Side-chain replacements in a minibinder against ribonuclease P protein

The starting design is a 69-residue, three-helix minibinder that lays its first helix across a sheet and a neighbouring helix of the ribonuclease P protein component from Candidatus Shapirobacteria. Every structure and outcome here is a prediction, and nothing has been measured.

Target sequence: MLKKINRISREVEIKEVLKDGRYLHDEFWMRKWINLPPRPAGEASLFDKRDTVRKFLVIVSKKVAKLAVDRNRMKRLAYEVIRKNLEKLPEGIRMVLVIKKPYEKIGNEIISGL

Starting design: NEEEEEEEDRREMRIVALFLIFAFIDNEISMEEAIRLFRDFAEGYPPGITEALVRTVRREIRKYVEENQ

Backbone model:
């Protein structure tokens, strides 16, 4: 299960991802994400304090499942895909993923191209 | 409890509304697609709340279009 440190909890961070994030979708999901900016060229600084912790938020539409327990199961499945691949994802990435339709097989496609 | 569930529902709808507004502003989707996707997401939420938020999404999109003419 993806740890809470890897989940977006602050409203300011959520809004930043939604405002500045890149967009991608398919029939079953849509996502917005931002990457950690690269280090400035020519700067050798011990003060580079970029937050490299990867953080994610998953939202599941009520259209996917009527019961909250089933929606939470879907959230857990999506978070598990992220957890299994966490170290392969860009450092400091922030992503909001929305699952908008019933989705029989959540897999690595939700993180493809990151 | 029921009050906490309603607040989380409203929070999720606000997040998805903003998601779609910014996707429109970034020219990733059309106004009609943003409204369609929001209604589709909001299916299963109370109709009164859904239509109020749809009106809000439409209004914000119109403002952006008018300000950039």
């Amino acid at each position: 299960m993806l740890k809470k440190i890897n989940r977006i909890s602050r409203e300011v961070e959520i809004k930043e991802v939604l405002k500045d994030g890149r967009y991608l979708h398919d029939e079953f999901w849509m996502r917005k994400w931002i990457n950690l900016p690269p280090r400035p060229a020519g700067e050798a600084s011990l003060f580079d304090k970029r937050d490299t912790v990867r953080k994610f938020l998953v939202i599941v539409s009520k259209k996917v499942a009527k019961l909250a327990v089933d929606r939470n199961r879907m959230k857990r499945l999506a978070y598990e895909v992220i957890r299994k691949n966490l170290e392969k994802l860009p450092e400091g990435i922030r992503m909001v993923l929305v699952i908008k339709k019933p989705y029989e097989k959540i897999g690595n496609e939700i993180i493809s191209g990151l | 409890n029921e009050e906490e569930e309603e607040e989380e529902d409203r929070r999720e709808m606000r997040i998805v509304a903003l998601f779609l507004i910014f996707a429109f502003i970034d020219n990733e989707i059309s106004m009609e697609e943003a409204i369609r996707l929001f209604r589709d997401f909001a299916e299963g939420y109370p109709p009164g709340i859904t239509e109020a938020l749809v009106r809000t999404v439409r209004r914000e999109i119109r403002k952006y279009v008018e300000e950039n003419q």

Along binder helix 1, I15, V16, F19, L20 and F22 cover a hydrophobic patch that includes target I14, L18, M30, I59 and V98. Binder F41 reaches in from helix 2, and mostly acidic binder residues form salt bridges around the rim. Below, target residues are marked as such, and all others are the binder's. Each variant is built from and compared with the template, meaning the best design so far.

Replacing R to H at position 11, I to F at 15, E to F at 28 and E to W at 43 ranks far worse. The salt bridges from R11 to target E11 and from E43 to target K63 vanish, and F15 leaves target I59 for target E11 and L18. Lost charge pairing or excess bulk could be responsible.

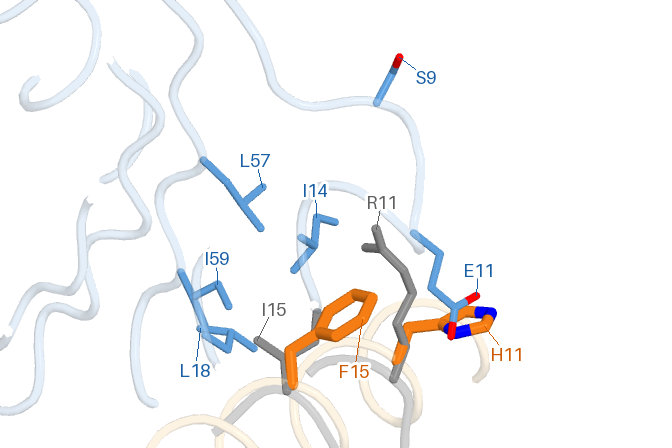
I to F at 15 and R to H at 11, with old side chains gray, new ones orange, and target residues including E11, I14 and I59 blue. In every panel, a dashed line is a polar contact in that particular model; the text counts only contacts that most of the models share.

With D to E at position 40 and F to T at 41, the variant scores about level with the template, which stays. E40 keeps the salt bridge to target K63. T41 still touches target S61 but loses the backbone hydrogen bond there and the contacts with target I59 and V98, suggesting that the ring is dispensable.

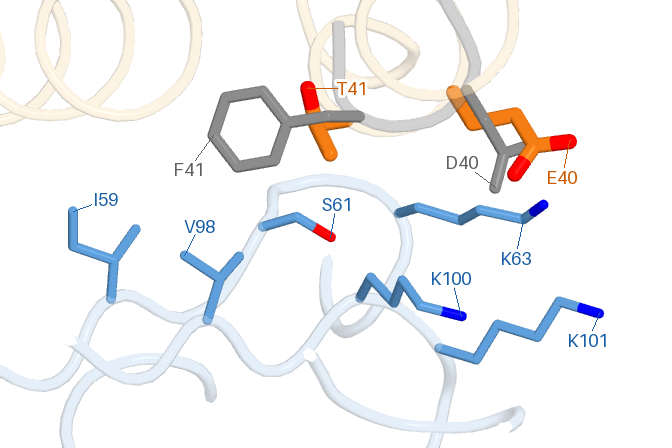
F to T at 41 and D to E at 40, near target I59, S61 and K63.

I to M at position 15 plus Y to R at 45 scores far below the template, and the binder cannot be placed reliably. Y45 had rested against target K62, where an arginine might be repelled, while methionine may fit target I14 and I59 less snugly than branched isoleucine.

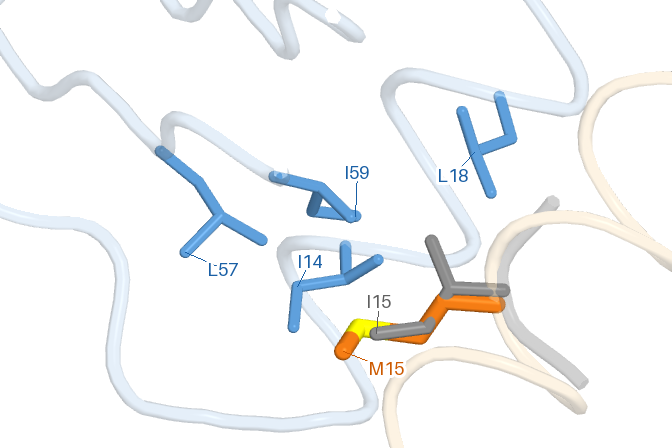
I to M at 15, near target I14 and I59.

A variant with F to S at position 19, D to I at 26, E to M at 28 and I to A at 29 ranks far worse. No dependable complex emerges. Serine probably cannot fill the space F19 occupied between target L18, Y23, M30 and V98, and isoleucine cannot replace D26's charge opposite target K32.

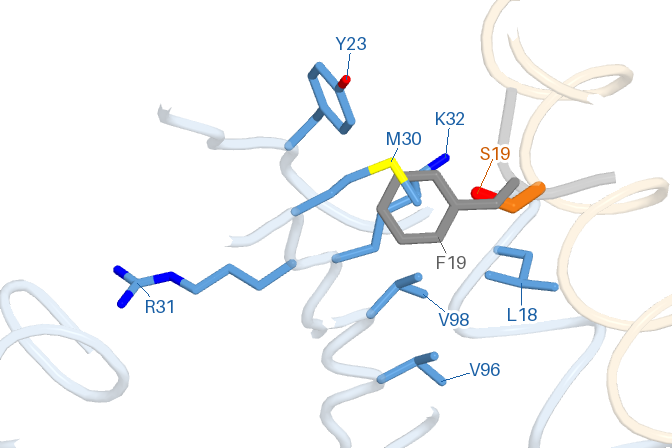
F to S at 19, among target L18, Y23, M30 and V98.

Pairing E to R at position 12 with F to M at 22 also ranks far worse. M22 keeps the contacts with target L18 and K19, but R12 puts a positive charge beside target K75, formerly a salt-bridge partner. Repulsion is a likely contributor.

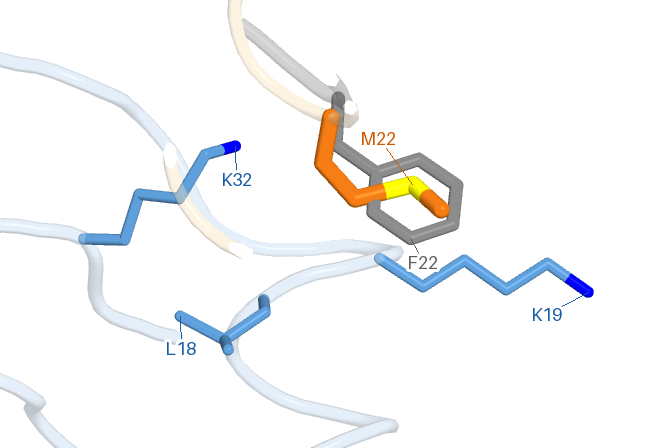
F to M at 22, beside target L18 and K19.

I to M at position 15 with F to Q at 19 scores below the template. M15 extends to target L18 and L57, while Q19 lets go of target M30, R31, V96 and V98. A polar amide seems a poor substitute for a ring on this stretch of sheet.

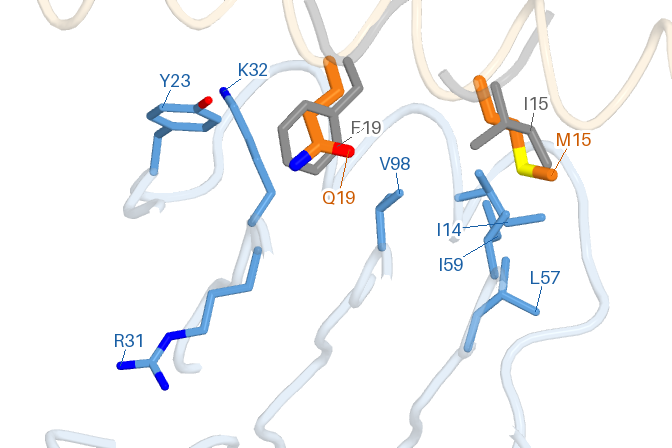
F to Q at 19 and I to M at 15, near target Y23, K32 and L57.

Combining F to Q at position 19 with A to S at 23 ranks worse. S23 still meets target Y23, but Q19 retains only target L18 and K32, again pointing to the missing ring.

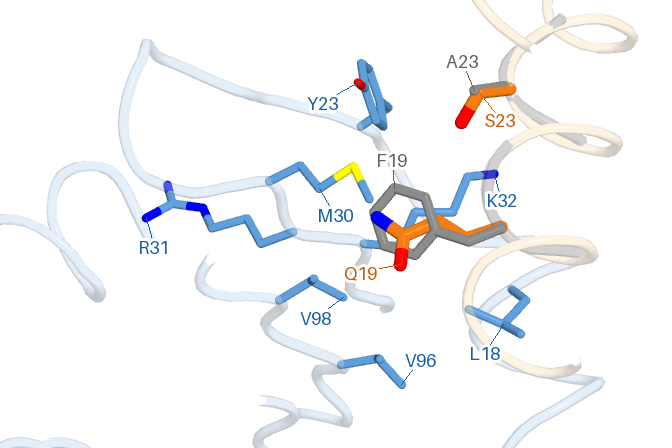
F to Q at 19 and A to S at 23, near target L18, Y23 and K32.

L to T at position 18 with F to I at 41 ranks better and becomes the template. T18 settles against target L18, which the leucine only grazed. I41 shifts from target I59, S61 and V98 to target M30 and K100, while Y45 gains a hydrogen bond to the backbone of target K62 and E5 pairs with that lysine's charge. The smaller side chains may let the binder seat better, though neither is tested alone.

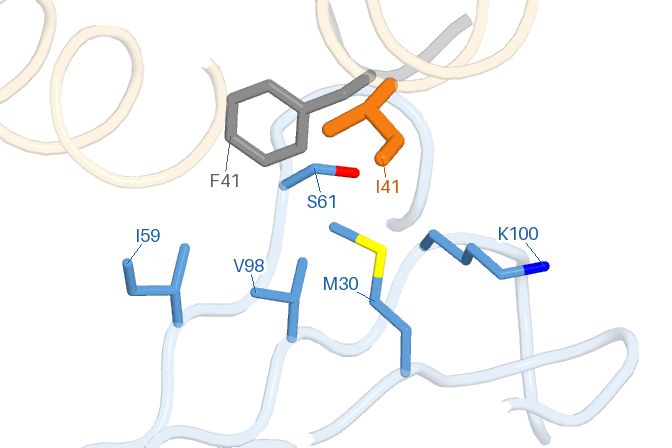
F to I at 41, near target M30, I59 and K100.

Changing E to N at position 5, V to S at 16, A to K at 23 and Y to L at 45 scores far below the new template. The binder's placement becomes uncertain. Plausibly, it suffers from losing E5's salt bridge, putting a hydroxyl against target V98 and adding a lysine near target K32.

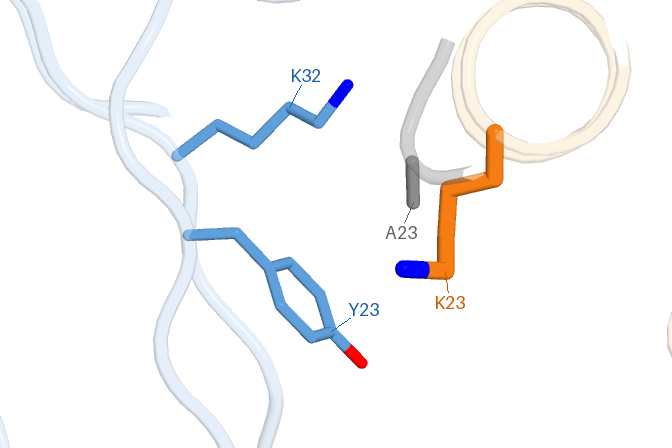
A to K at 23, near target Y23 and K32.

The variant with E to A at position 12 and I to R at 15 ranks far worse. A12 hardly reaches target I59. R15 pairs with target E11, but R11 loses that same partner, so the design appears to bring a charge into the hydrophobic patch for little return.

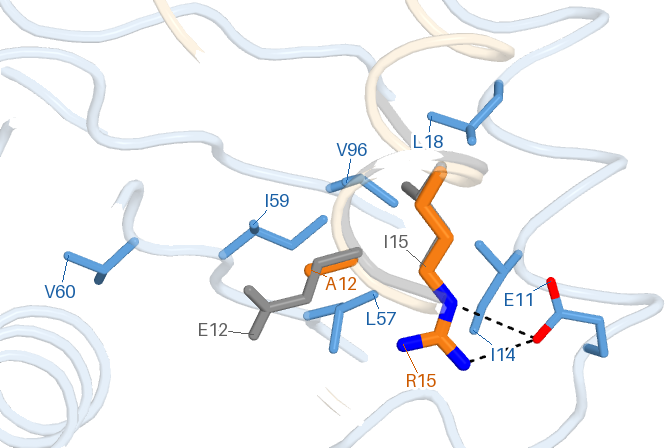
I to R at 15 and E to A at 12, near target E11, I14 and I59.

L to E at position 20 with E to A at 28 falls far below the template and yields no trustworthy arrangement. L20 had covered target M30, where burying a carboxylate would probably be costly, and alanine offers target Y23 less surface than E28 did.

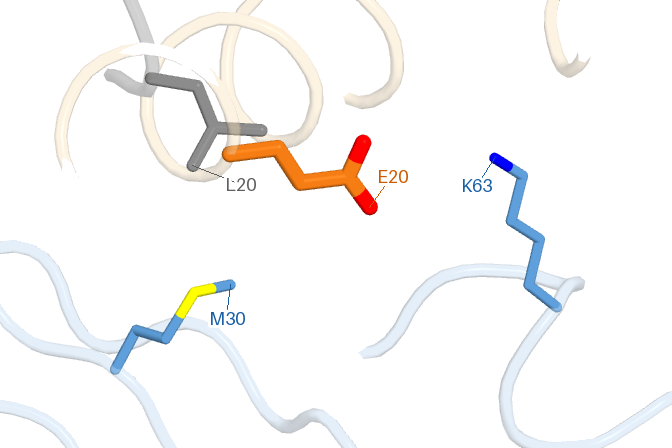
L to E at 20, near target M30 and K63.

Together, E to H at position 28, L to M at 37, Y to I at 45 and Y to W at 64 score above the template, and all are carried forward. H28 stays against target Y23, and I45 keeps contact with target K62 without the hydrogen bond. M37 only brushes the target, and W64 makes no lasting contact. Elsewhere, V16 regains target I59, I41 forms a backbone hydrogen bond to target S61, and E5 switches to target R71. The gain may reflect this resettling, but no single replacement can be credited.

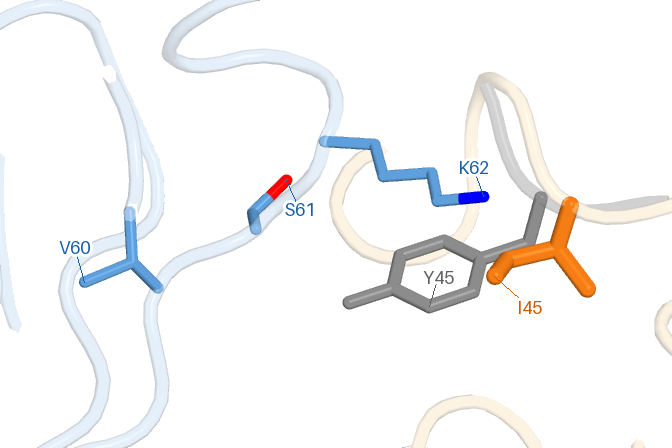
Y to I at 45, beside target V60, S61 and K62.

D to E at position 9 with E to Q at 33 ranks far worse. E9 keeps the salt bridge to target K62, and position 33 has no stable target contact either way. E5 loses target R71, but the contacts hardly explain so large a drop.

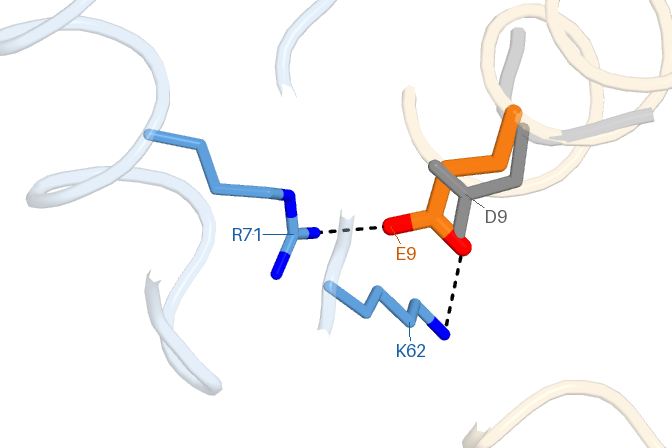
D to E at 9, near target K62 and R71.

Replacing E to A at position 12, F to L at 19, F to M at 22 and D to G at 40 scores far below the template. The salt bridges from E12 to target K75 and from D40 to target K63 disappear, and L19 falls short of target R31 and V98. Glycine may also loosen helix 2.

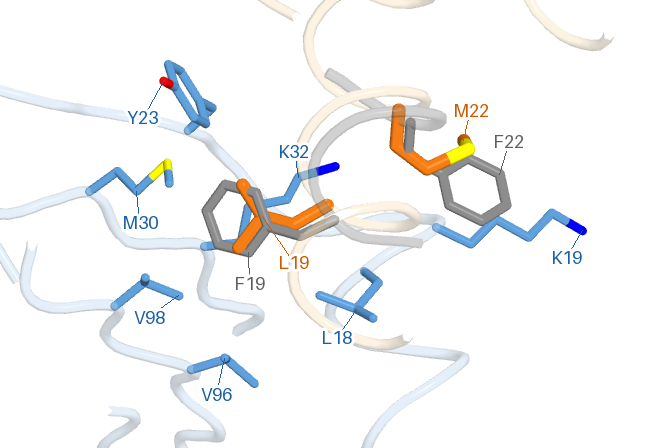
F to L at 19 and F to M at 22, near target L18, K19 and V98.

With D to E at position 9, A to L at 23, E to D at 32 and I to F at 41, the design ranks worse. E9 takes up target R71 as E5 loses it. F41 turns from target M30 and K100 toward target I59, and L20 also leaves target M30, so uncovering that methionine may matter.

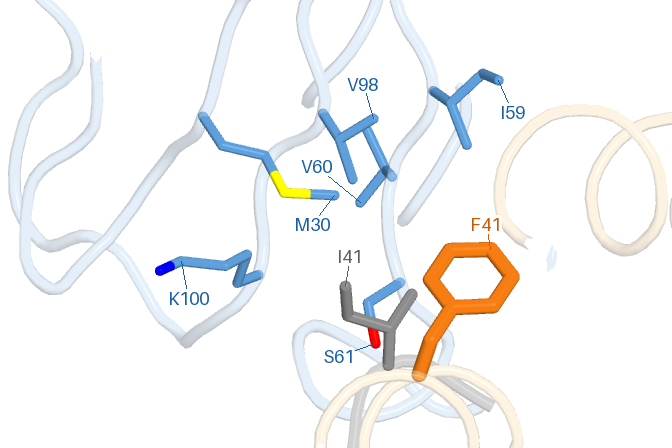
I to F at 41, near target M30, I59 and K100.

E to A at position 12 plus I to M at 15 ranks far worse, leaving the binding mode unresolved. Both original residues touched target I59, and E12 also paired with target K75, so the middle of helix 1 may lose its footing.

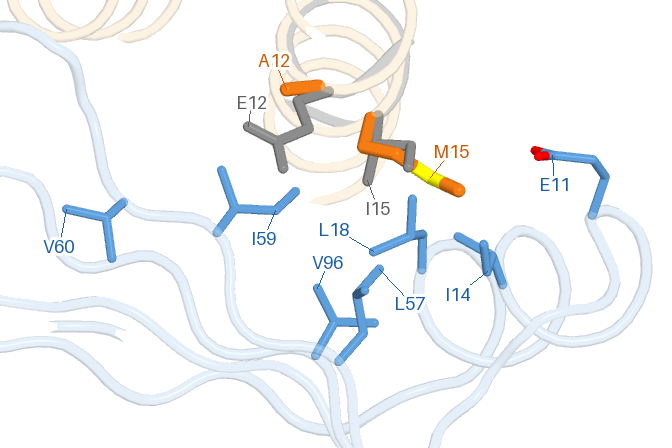
I to M at 15 and E to A at 12, overlaid on the template's pose, near target I14 and I59.

A variant carrying F to Y at position 22 and I to F at 41 scores below the template. Y22 preserves the contacts with target L18 and K19, whereas F41 again gives up target M30 and K100, making it the likelier cause.

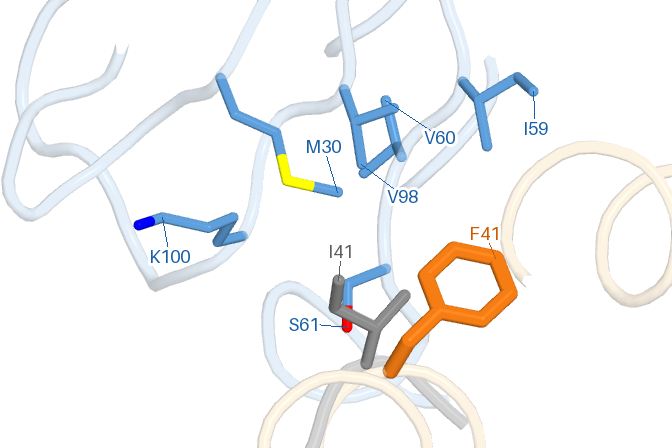
I to F at 41, among target M30, S61, V98 and K100.

D to E at position 9, R to Y at 11, F to Y at 22 and N to G at 27 leave the ranking about unchanged, and the template stays. The salt bridge to target E11 and I41's hydrogen bond go, perhaps offset by a new pairing of E8 with target K75. E9 and Y22 therefore seem tolerable in this combination.

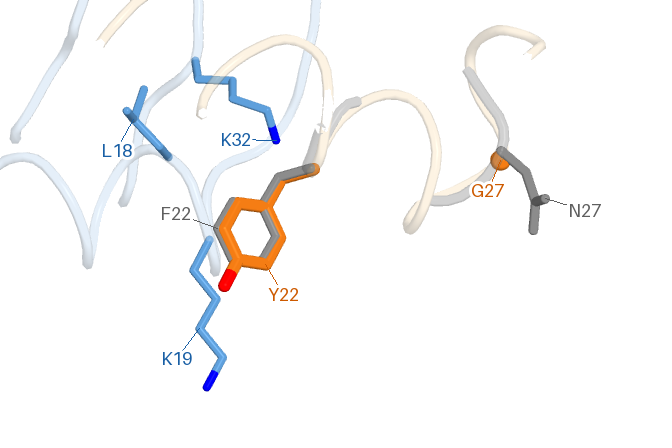
F to Y at 22 and N to G at 27, with target L18, K19 and K32.

The best design overall carries T18, H28, M37, I41, I45 and W64. It ranks better than the start, and its interface is predicted with confidence.

Final design: NEEEEEEEDRREMRIVATFLIFAFIDNHISMEEAIRMFRDIAEGIPPGITEALVRTVRREIRKWVEENQ

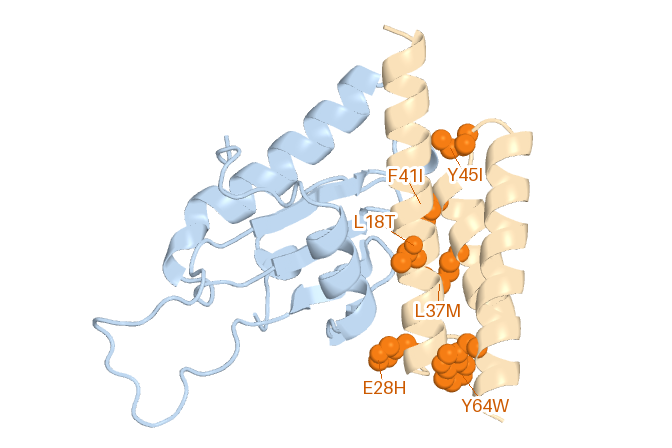
The whole final complex, with the target pale blue, the binder pale orange and side chains that differ from the start as orange spheres.

Against this target, the predictions favor a hydrophobic stripe on helix 1: I15 and V16 over target I14, I59 and V98, an aromatic F19 between the target's helix and sheet, L20 on target M30, and a ring at 22 against target L18 and K19. Beside it, they favor compact, branched side chains, with T18 on target L18 and isoleucine rather than phenylalanine at 41. At the rim, they favor acids at 5, 9, 12, 26 and 40, facing target R71, K62, K75, K32 and K63 respectively.

Replacements always came in groups, so single-position advice remains an inference. With that caveat, predicted binding fares best when a design avoids polar or charged residues at 15, 16, 19 and 20, keeps I15, F19 and the acid at 12, and adds no positive charge near the target's lysines.